# Fitting a nanobody to ribosomal protein uL24

A small serine sits on a strand of the target, with a tyrosine and a phenylalanine of the binder gathered around it. The target is the large ribosomal subunit protein uL24 from Betaproteobacteria, and the binder is a nanobody. All structures here are predictions, and effects on binding are computed from them, not measured.

Target sequence: MKKIRKGDSVVLLTGRDKGKQGTVTAVLENKLVIEGVNIYKKSVKPNPAAGVTGGMIDKTMPVHISNVAVVDGNGKPSRVGIKLVDGKKQRFLKTTGATLSA

Starting nanobody: QVQLQESGGGLVQAGGSLRLSCAASGTTSSLYSMGWYRQAPGKEREFVATIFSSGVTLYADSVKGRFTISRDNAKNTVYLQMNSLKPEDTAVYYCAVREPFTSGGYYGYKYWGQGTQVTVSS

Here is the predicted structure of the unmutated complex.
């Protein structure tokens, strides 16, 4: 069971975007794509055959999972724990004990 | 400006059920999160449950398994189904919502309702 999943609300712990929050849109092996976070300007060449106009676009880049924490009910960063409830694994937030859905 | 209206509170006997509703008005955009907090007399306000626009839910340990949060994005309304109510659940229940994060990932503004009283008699 992965501790951070698509749809989770997370906050950046380090780097240029420290303190920013967003929703996880993709989970890679050791990285997360987070909507609205880690955005870079990328120059894109025009490609009319593919419908690409070109110019400068915003590109959301993955963030290493070690630099991210799930946000608890009070908006604070929390580590995620896993516990067994009736033989099934369940995520919980260590700061509050709150149960996080799958 | 987002405005919140809670409803559905009242008096219920232990073991009973109530369903709280909170309608958000003054915005056409989907809210990032909608949730419930409660405050009993003489105690600090405590977290109960939150549901995010992604559908992910978060429950306080004290209500897990008894309370169910859901939302209707078309109506900008959040619900709290409260089952197996206990006298310890007696409190004013406050709705809280948060606007979407900005394009830079900063916190959206947070709004609070005026509260609705839930009283659970033994």
């Amino acid at each position: 069971m992965k501790k951070i999943r698509k749809g989770d609300s997370v906050v950046l712990l380090t780097g240029r975007d420290k303190g920013k929050q967003g929703t996880v849109t993709a989970v890679l092996e050791n990285k997360l794509v987070i909507e609205g976070v880690n955005i870079y300007k990328k120059s894109v060449k025009p490609n009319p055959a593919a419908g690409v106009t070109g110019g400068m676009i915003d590109k959301t880049m993955p963030v290493h999972i070690s630099n991210v924490a799930v946000v608890d009910g009070n908006g604070k960063p929390s580590r995620v724990g896993i516990k067994l409830v009736d033989g099934k694994k369940q995520r919980f937030l260590k700061t509050t004990g709150a149960t996080l859905s799958a | 400006q987002v405005q919140l209206q809670e409803s559905g509170g009242g008096l219920v006997q232990a073991g009973g059920s109530l369903r709280l509703s909170c309608a958000a008005s003054g915005t056409t955009s989907s809210l990032y999160s909608m949730g419930w907090y409660r405050q009993a007399p003489g105690k600090e306000r405590e977290f109960v449950a939150t549901i995010f626009s992604s559908g992910v839910t978060l429950y306080a340990d004290s209500v897990k398994g008894r309370f169910t949060i859901s939302r209707d994005n078309a109506k900008n309304t959040v619900y709290l189904q409260m089952n197996s109510l206990k006298p310890e659940d007696t409190a004013v229940y406050y709705c809280a919502v948060r606007e979407p994060f900005t394009s830079g990932g900063y916190y959206g503004y947070k709004y609070w309702g005026q509260g609705t009283q839930v009283t659970v008699s033994s």

Numbering runs sequentially along each chain and follows no antibody scheme. Every substitution is in the binder, and each trial builds on the running best.

## CDR2 beside target Gly7 and Ser101

What does Thr57Ile do to a residue that hydrogen-bonds to target Ser101 through both backbone and side chain? It is predicted to weaken binding, and the variant has no reliable pose. Isoleucine lacks threonine's hydroxyl, which may matter in this starting context.

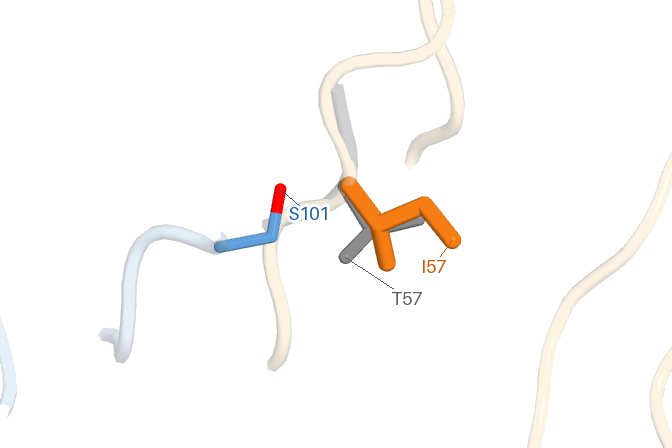
Thr57Ile overlaid on the earlier pose near target Ser101, with the old side chain gray, the new one orange and the target blue. Dashes in these pictures mark polar contacts in a single prediction; a bond that most other predictions lack is treated as absent in the text.

How does Val56Thr fare, where valine rests against target Gly7? Predicted binding weakens, and the placement becomes uncertain. The two side chains have similar shapes, and the contacts do not explain the loss.

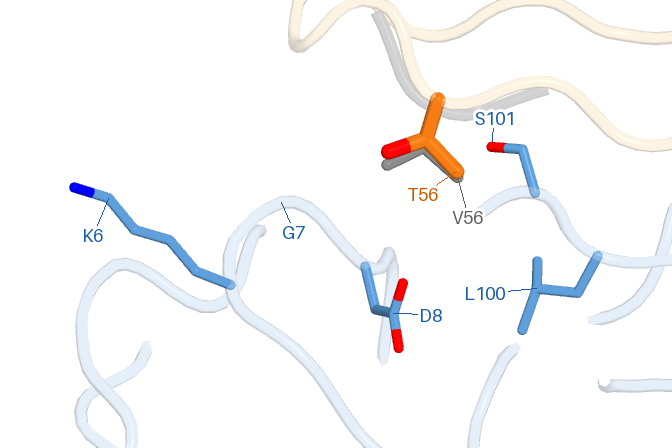
Val56Thr overlaid on the earlier pose near target Gly7 and Asp8.

Binder Phe52 lies against target Ser9, while Ser54 touches target Gly7 and hydrogen-bonds to its backbone. What follows from Phe52Ile with Ser54Thr? The pair is predicted to weaken binding, with no dependable pose. Losing the flat ring or crowding Gly7 could be responsible.

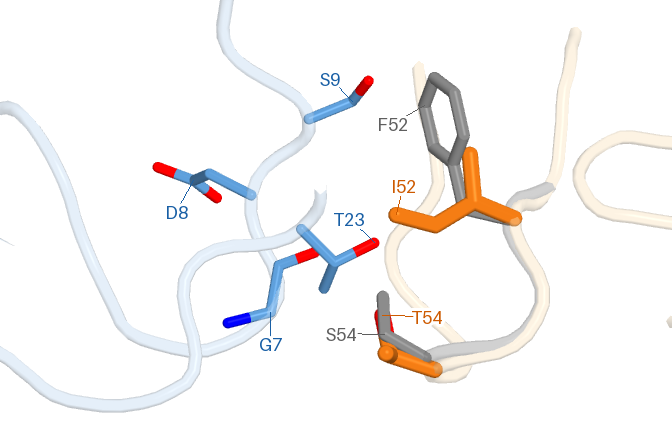
Phe52Ile and Ser54Thr overlaid on the earlier pose near target Gly7 and Ser9.

## The CDR loops across the target's strands

What about Phe101Gly, which removes a CDR3 ring lying over target Gln21 and Gly22? Weaker binding is predicted, and the binder finds no clear position. Glycine might loosen the loop, so this does not establish that the ring itself is needed.

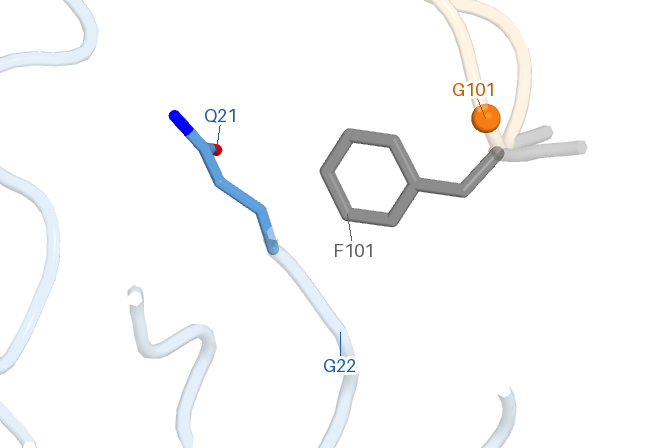
Phe101Gly overlaid on the earlier pose near target Gln21 and Gly22.

Binder Leu58 nestles among target Asp72, Leu93, Ala98 and Leu100, and Tyr107 hydrogen-bonds to target Gln21 and the Gly75 backbone. What comes of Leu58Arg with Tyr107His? They are predicted to weaken binding and leave the pose unresolved. A charge in leucine's largely nonpolar niche is a plausible cause, though it is not tested alone.

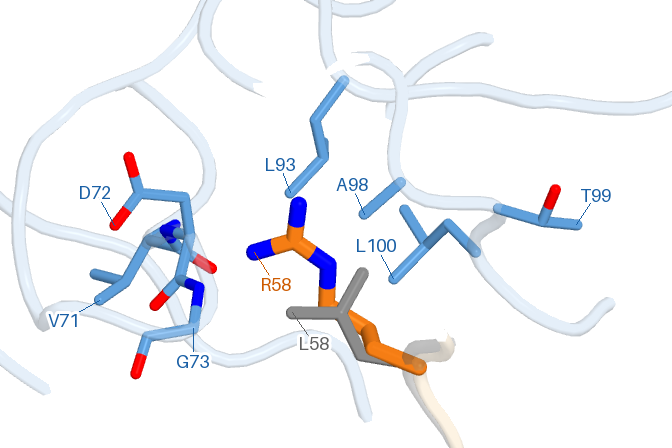
Leu58Arg overlaid on the earlier pose near target Asp72, Leu93, Ala98 and Leu100.

How do Tyr32Glu, Gly55Tyr, Val56Thr and Phe101Leu act together? The original residues respectively hydrogen-bond to target Ser9, graze Ser101, touch Gly7 and cover Gln21 and Gly22. The combination is predicted to weaken binding. With no trustworthy pose, the cause cannot be assigned.

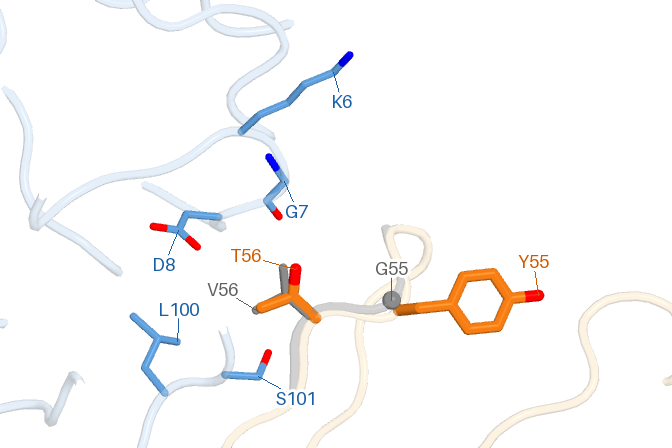
Gly55Tyr and Val56Thr overlaid on the earlier pose near target Gly7 and Ser101.

Binder Tyr32 bonds to target Ser9, whereas Ser103 only brushes target Gly36 and Ile39. What if one shrinks and the other grows, with Tyr32Gly and Ser103Tyr? Binding weakens in the prediction, and no convincing complex emerges. The lost hydrogen bond or the added bulk could account for it.

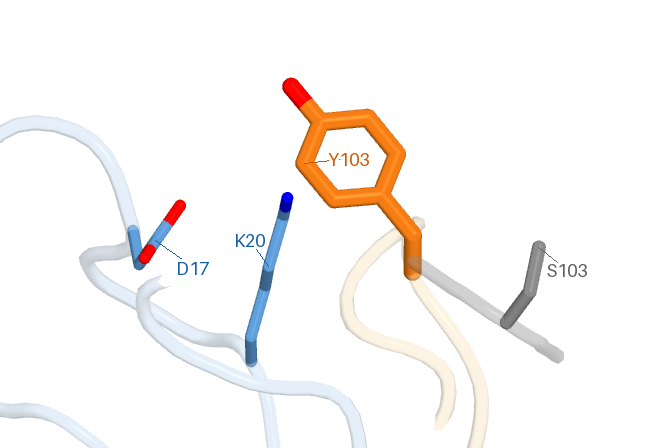
Ser103Tyr overlaid on the earlier pose near target Asp17 and Lys20.

What do Phe52Tyr and Phe101Tyr do to the rings facing target Ser9 and target Gln21 and Gly22, respectively? These additions of a hydroxyl are predicted to weaken binding, again without a settled pose. One of the hydroxyls may lack room or a partner.

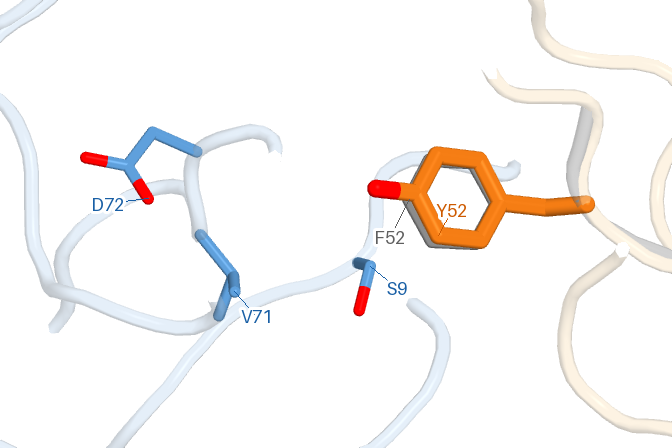
Phe52Tyr overlaid on the earlier pose near target Ser9, Val71 and Asp72.

## The backbone pairing with target Thr99 and Ser101

What happens when Ser30Arg, Val56Thr, Thr57Ile and Tyr59Trp arrive together? Binder Ser30 has no lasting target contact, Val56 touches target Gly7, and Thr57 and Tyr59 pair their backbones with target Ser101 and Thr99. The set is predicted to strengthen binding and becomes the running best.

Binder Thr56 now hydrogen-bonds to the Gly7 backbone, while Arg30 finds no steady partner. Ile57 and Trp59 preserve the pairing, and the tryptophan also lies against Thr99 and Ser101. That broader surface may help, but no substitution can claim sole credit. Val56Thr and Thr57Ile each did worse alone, so context matters.

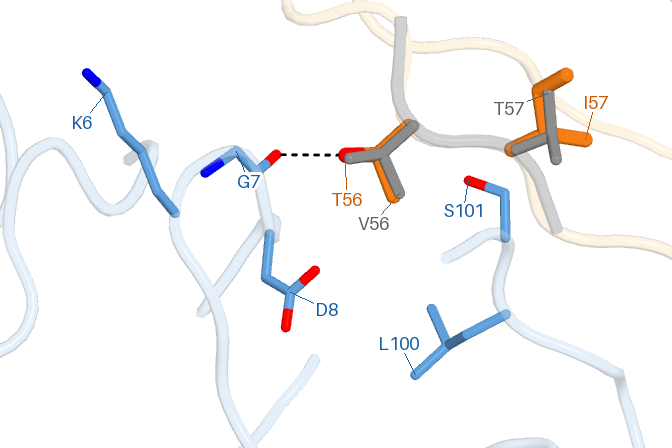
Val56Thr and Thr57Ile near target Gly7, Asp8 and Ser101.

Binder Ile57 holds target Ser101 through its backbone, and Tyr107 touches and hydrogen-bonds to target Gln21. Where do Ile57Tyr and Tyr107Thr lead? Predicted binding stays about the same, and neither is kept. Tyr57 retains the backbone bonds and adds contact with Ser101, but Thr107 hardly reaches Gln21, and binder Lys64 leaves target Thr99. Gains and losses may cancel.

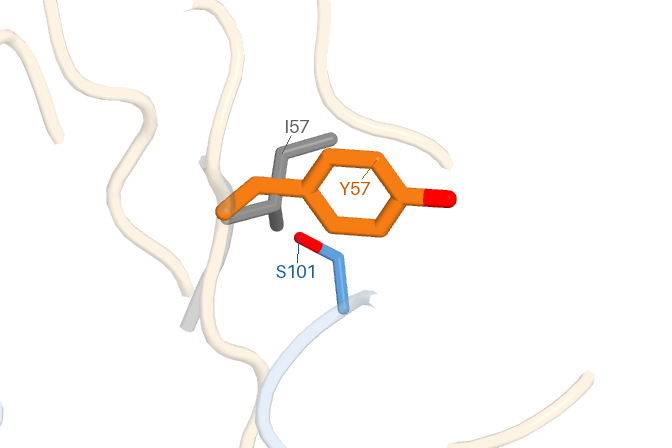
Ile57Tyr beside target Ser101.

## Around target Lys20, Gln21 and Thr23

What does Gly104Asp do where the binder backbone hydrogen-bonds to target Lys20? It leaves predicted binding essentially unchanged and is set aside. The backbone bond persists, but no salt bridge forms, which may be why the nearby opposite charge adds nothing.

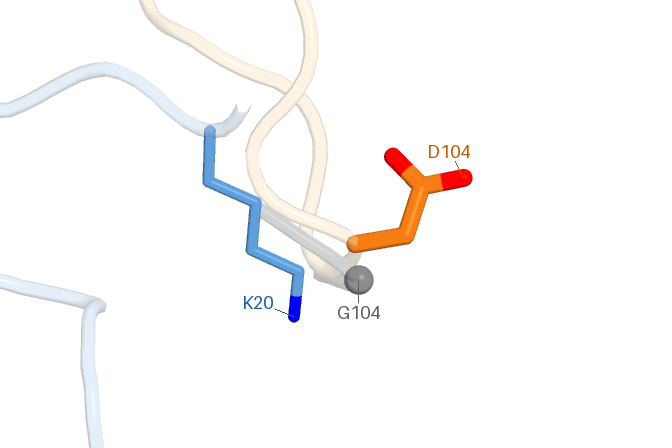
Gly104Asp beside target Lys20.

Binder Ser54 bonds to the target Gly7 backbone, and Phe101 covers target Gln21 and Gly22. How do Ser54Gly and Phe101Asp fare? Together they are predicted to strengthen binding, and both are carried forward.

Gly54 merely skims target Gly7 and Thr23, and Asp101 has no steady contact. Elsewhere, binder Tyr32 gains a hydrogen bond to Gln21 and Thr56 bonds to target Asp8, although Tyr106 loses touch with target Lys20. The smaller side chains may let their neighbors settle better.

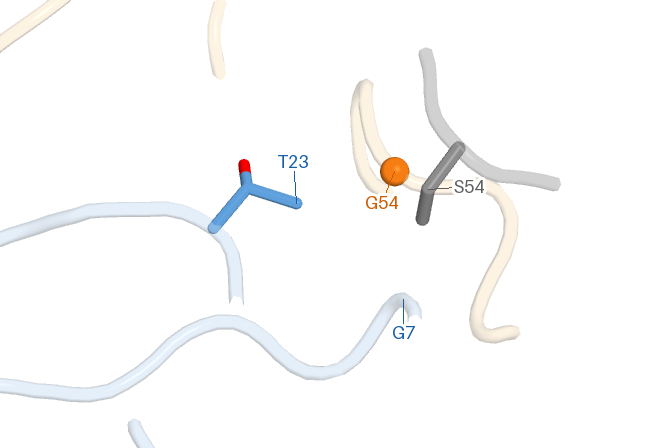
Ser54Gly near target Gly7 and Thr23.

Binder Pro100 makes no lasting contact with the target, so what does Pro100Arg bring? It is predicted to weaken binding. The arginine only grazes target Gln21 and Thr23, probably too little to repay the loss of proline's hold on the loop shape.

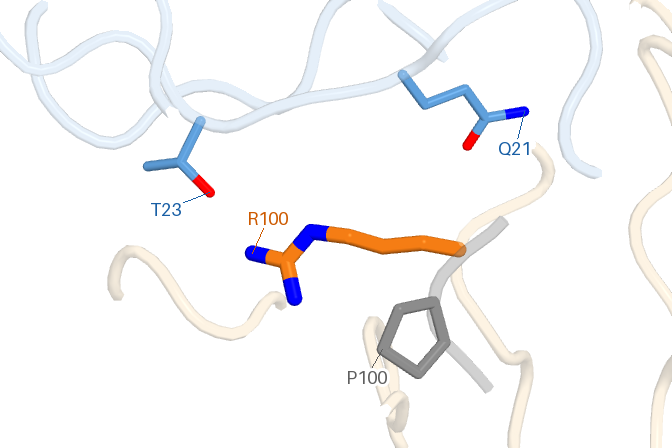
Pro100Arg near target Gln21 and Thr23.

## The CDR2 face and the CDR3 rim

What results from Phe52Met, Thr56Lys, Leu58Met and Gly104Ile? The old residues respectively touch target Ser9, bond to Gly7 and Asp8, sit against Asp72, Leu93 and Leu100, and brush Lys20. This set is predicted to weaken binding greatly, with no credible pose. Replacing several fitted CDR2 side chains with flexible ones may be the cause, though Ile104 could contribute.

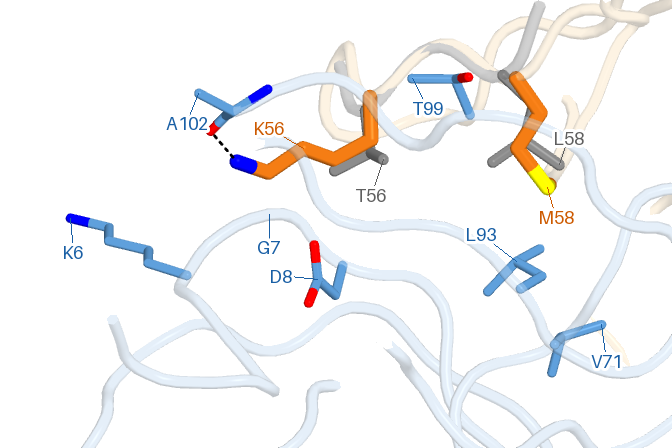
Thr56Lys and Leu58Met near target Gly7, Asp8, Leu93 and Thr99.

In CDR3, Glu99 has no steady target partner and Lys110 just reaches target Gly73. What is the effect of Glu99Leu with Lys110Phe? Stronger binding is predicted, and both join the running best.

Phe110 rests against target Asn74, while Leu99 still has no lasting contact. Binder Arg98 and the Tyr107 backbone gain hydrogen bonds to target Gln21, as Tyr32 loses its bonds to target Ser9 and Gln21. The new ring contact or a rearranged loop could explain the gain.

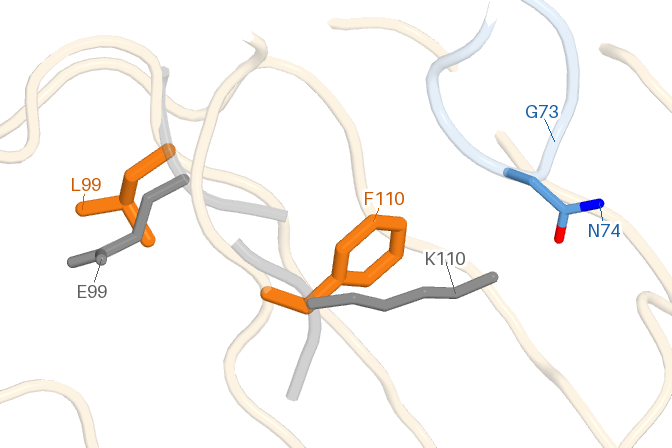
Glu99Leu and Lys110Phe, with target Gly73 and Asn74.

Binder Tyr107 now touches target Val11 and bonds to Gln21 through its backbone. What does Tyr107Arg do near this lysine-rich stretch? It is predicted to strengthen binding and is kept.

Arg107 hydrogen-bonds to the backbone of target Lys18 and lies along Lys20. Binder Asp101 forms a salt bridge with Lys20, and Tyr32 bonds to target Ser9 and the Gly22 backbone. These gains apparently outweigh the loss of binder Arg30's salt bridge to target Glu35, Ser53's bond to target Thr23 and Tyr106's contact with target Gly19.

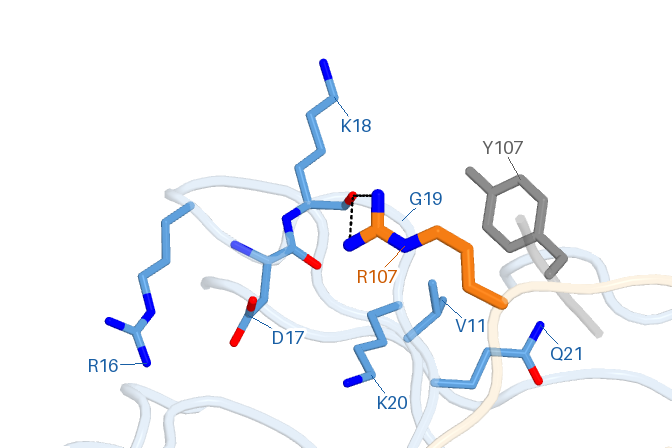
Tyr107Arg near target Lys18, Lys20 and Gln21.

## The whole interface

The overall best carries Ser30Arg, Ser54Gly, Val56Thr, Thr57Ile, Tyr59Trp, Glu99Leu, Phe101Asp, Tyr107Arg and Lys110Phe. It has a confidently modelled interface and is predicted to bind far more strongly than the start.

Final nanobody: QVQLQESGGGLVQAGGSLRLSCAASGTTSRLYSMGWYRQAPGKEREFVATIFSGGTILWADSVKGRFTISRDNAKNTVYLQMNSLKPEDTAVYYCAVRLPDTSGGYRGYFYWGQGTQVTVSS

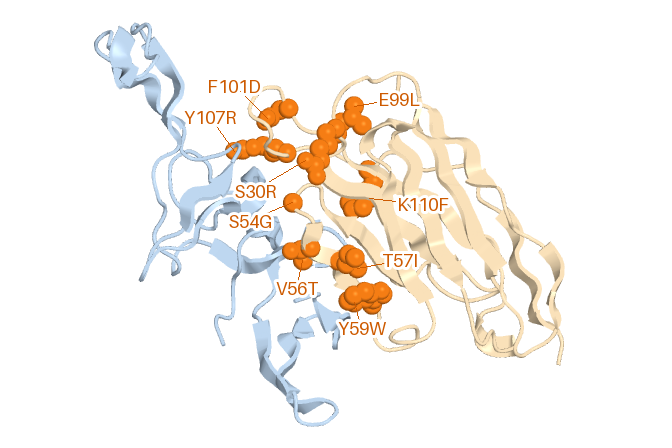
The final complex, with the target pale blue, the binder pale orange and substituted side chains as orange spheres.

The predictions favor a CDR2 backbone paired with target Thr99 and Ser101, with tryptophan at binder position 59 and some freedom at 57. They favor Thr56 bonding to target Gly7 and Asp8 in this setting, nonpolar Leu58 against target Leu93 and Leu100, and aromatic Tyr32 and Phe52 around target Ser9. In the framework, Tyr37 and Phe47 meet target Gly73, and Asp61 pairs with target Lys83.

In CDR3, the favored arrangement surrounds target Lys20 with Asp101, Ser103 and Arg107, while Arg98 and Tyr106 hold target Gln21. The predictions argue against arginine in place of Pro100. They also suggest caution in replacing Tyr32, Phe52 or Leu58, since every variant that did so fared worse, though always alongside other substitutions.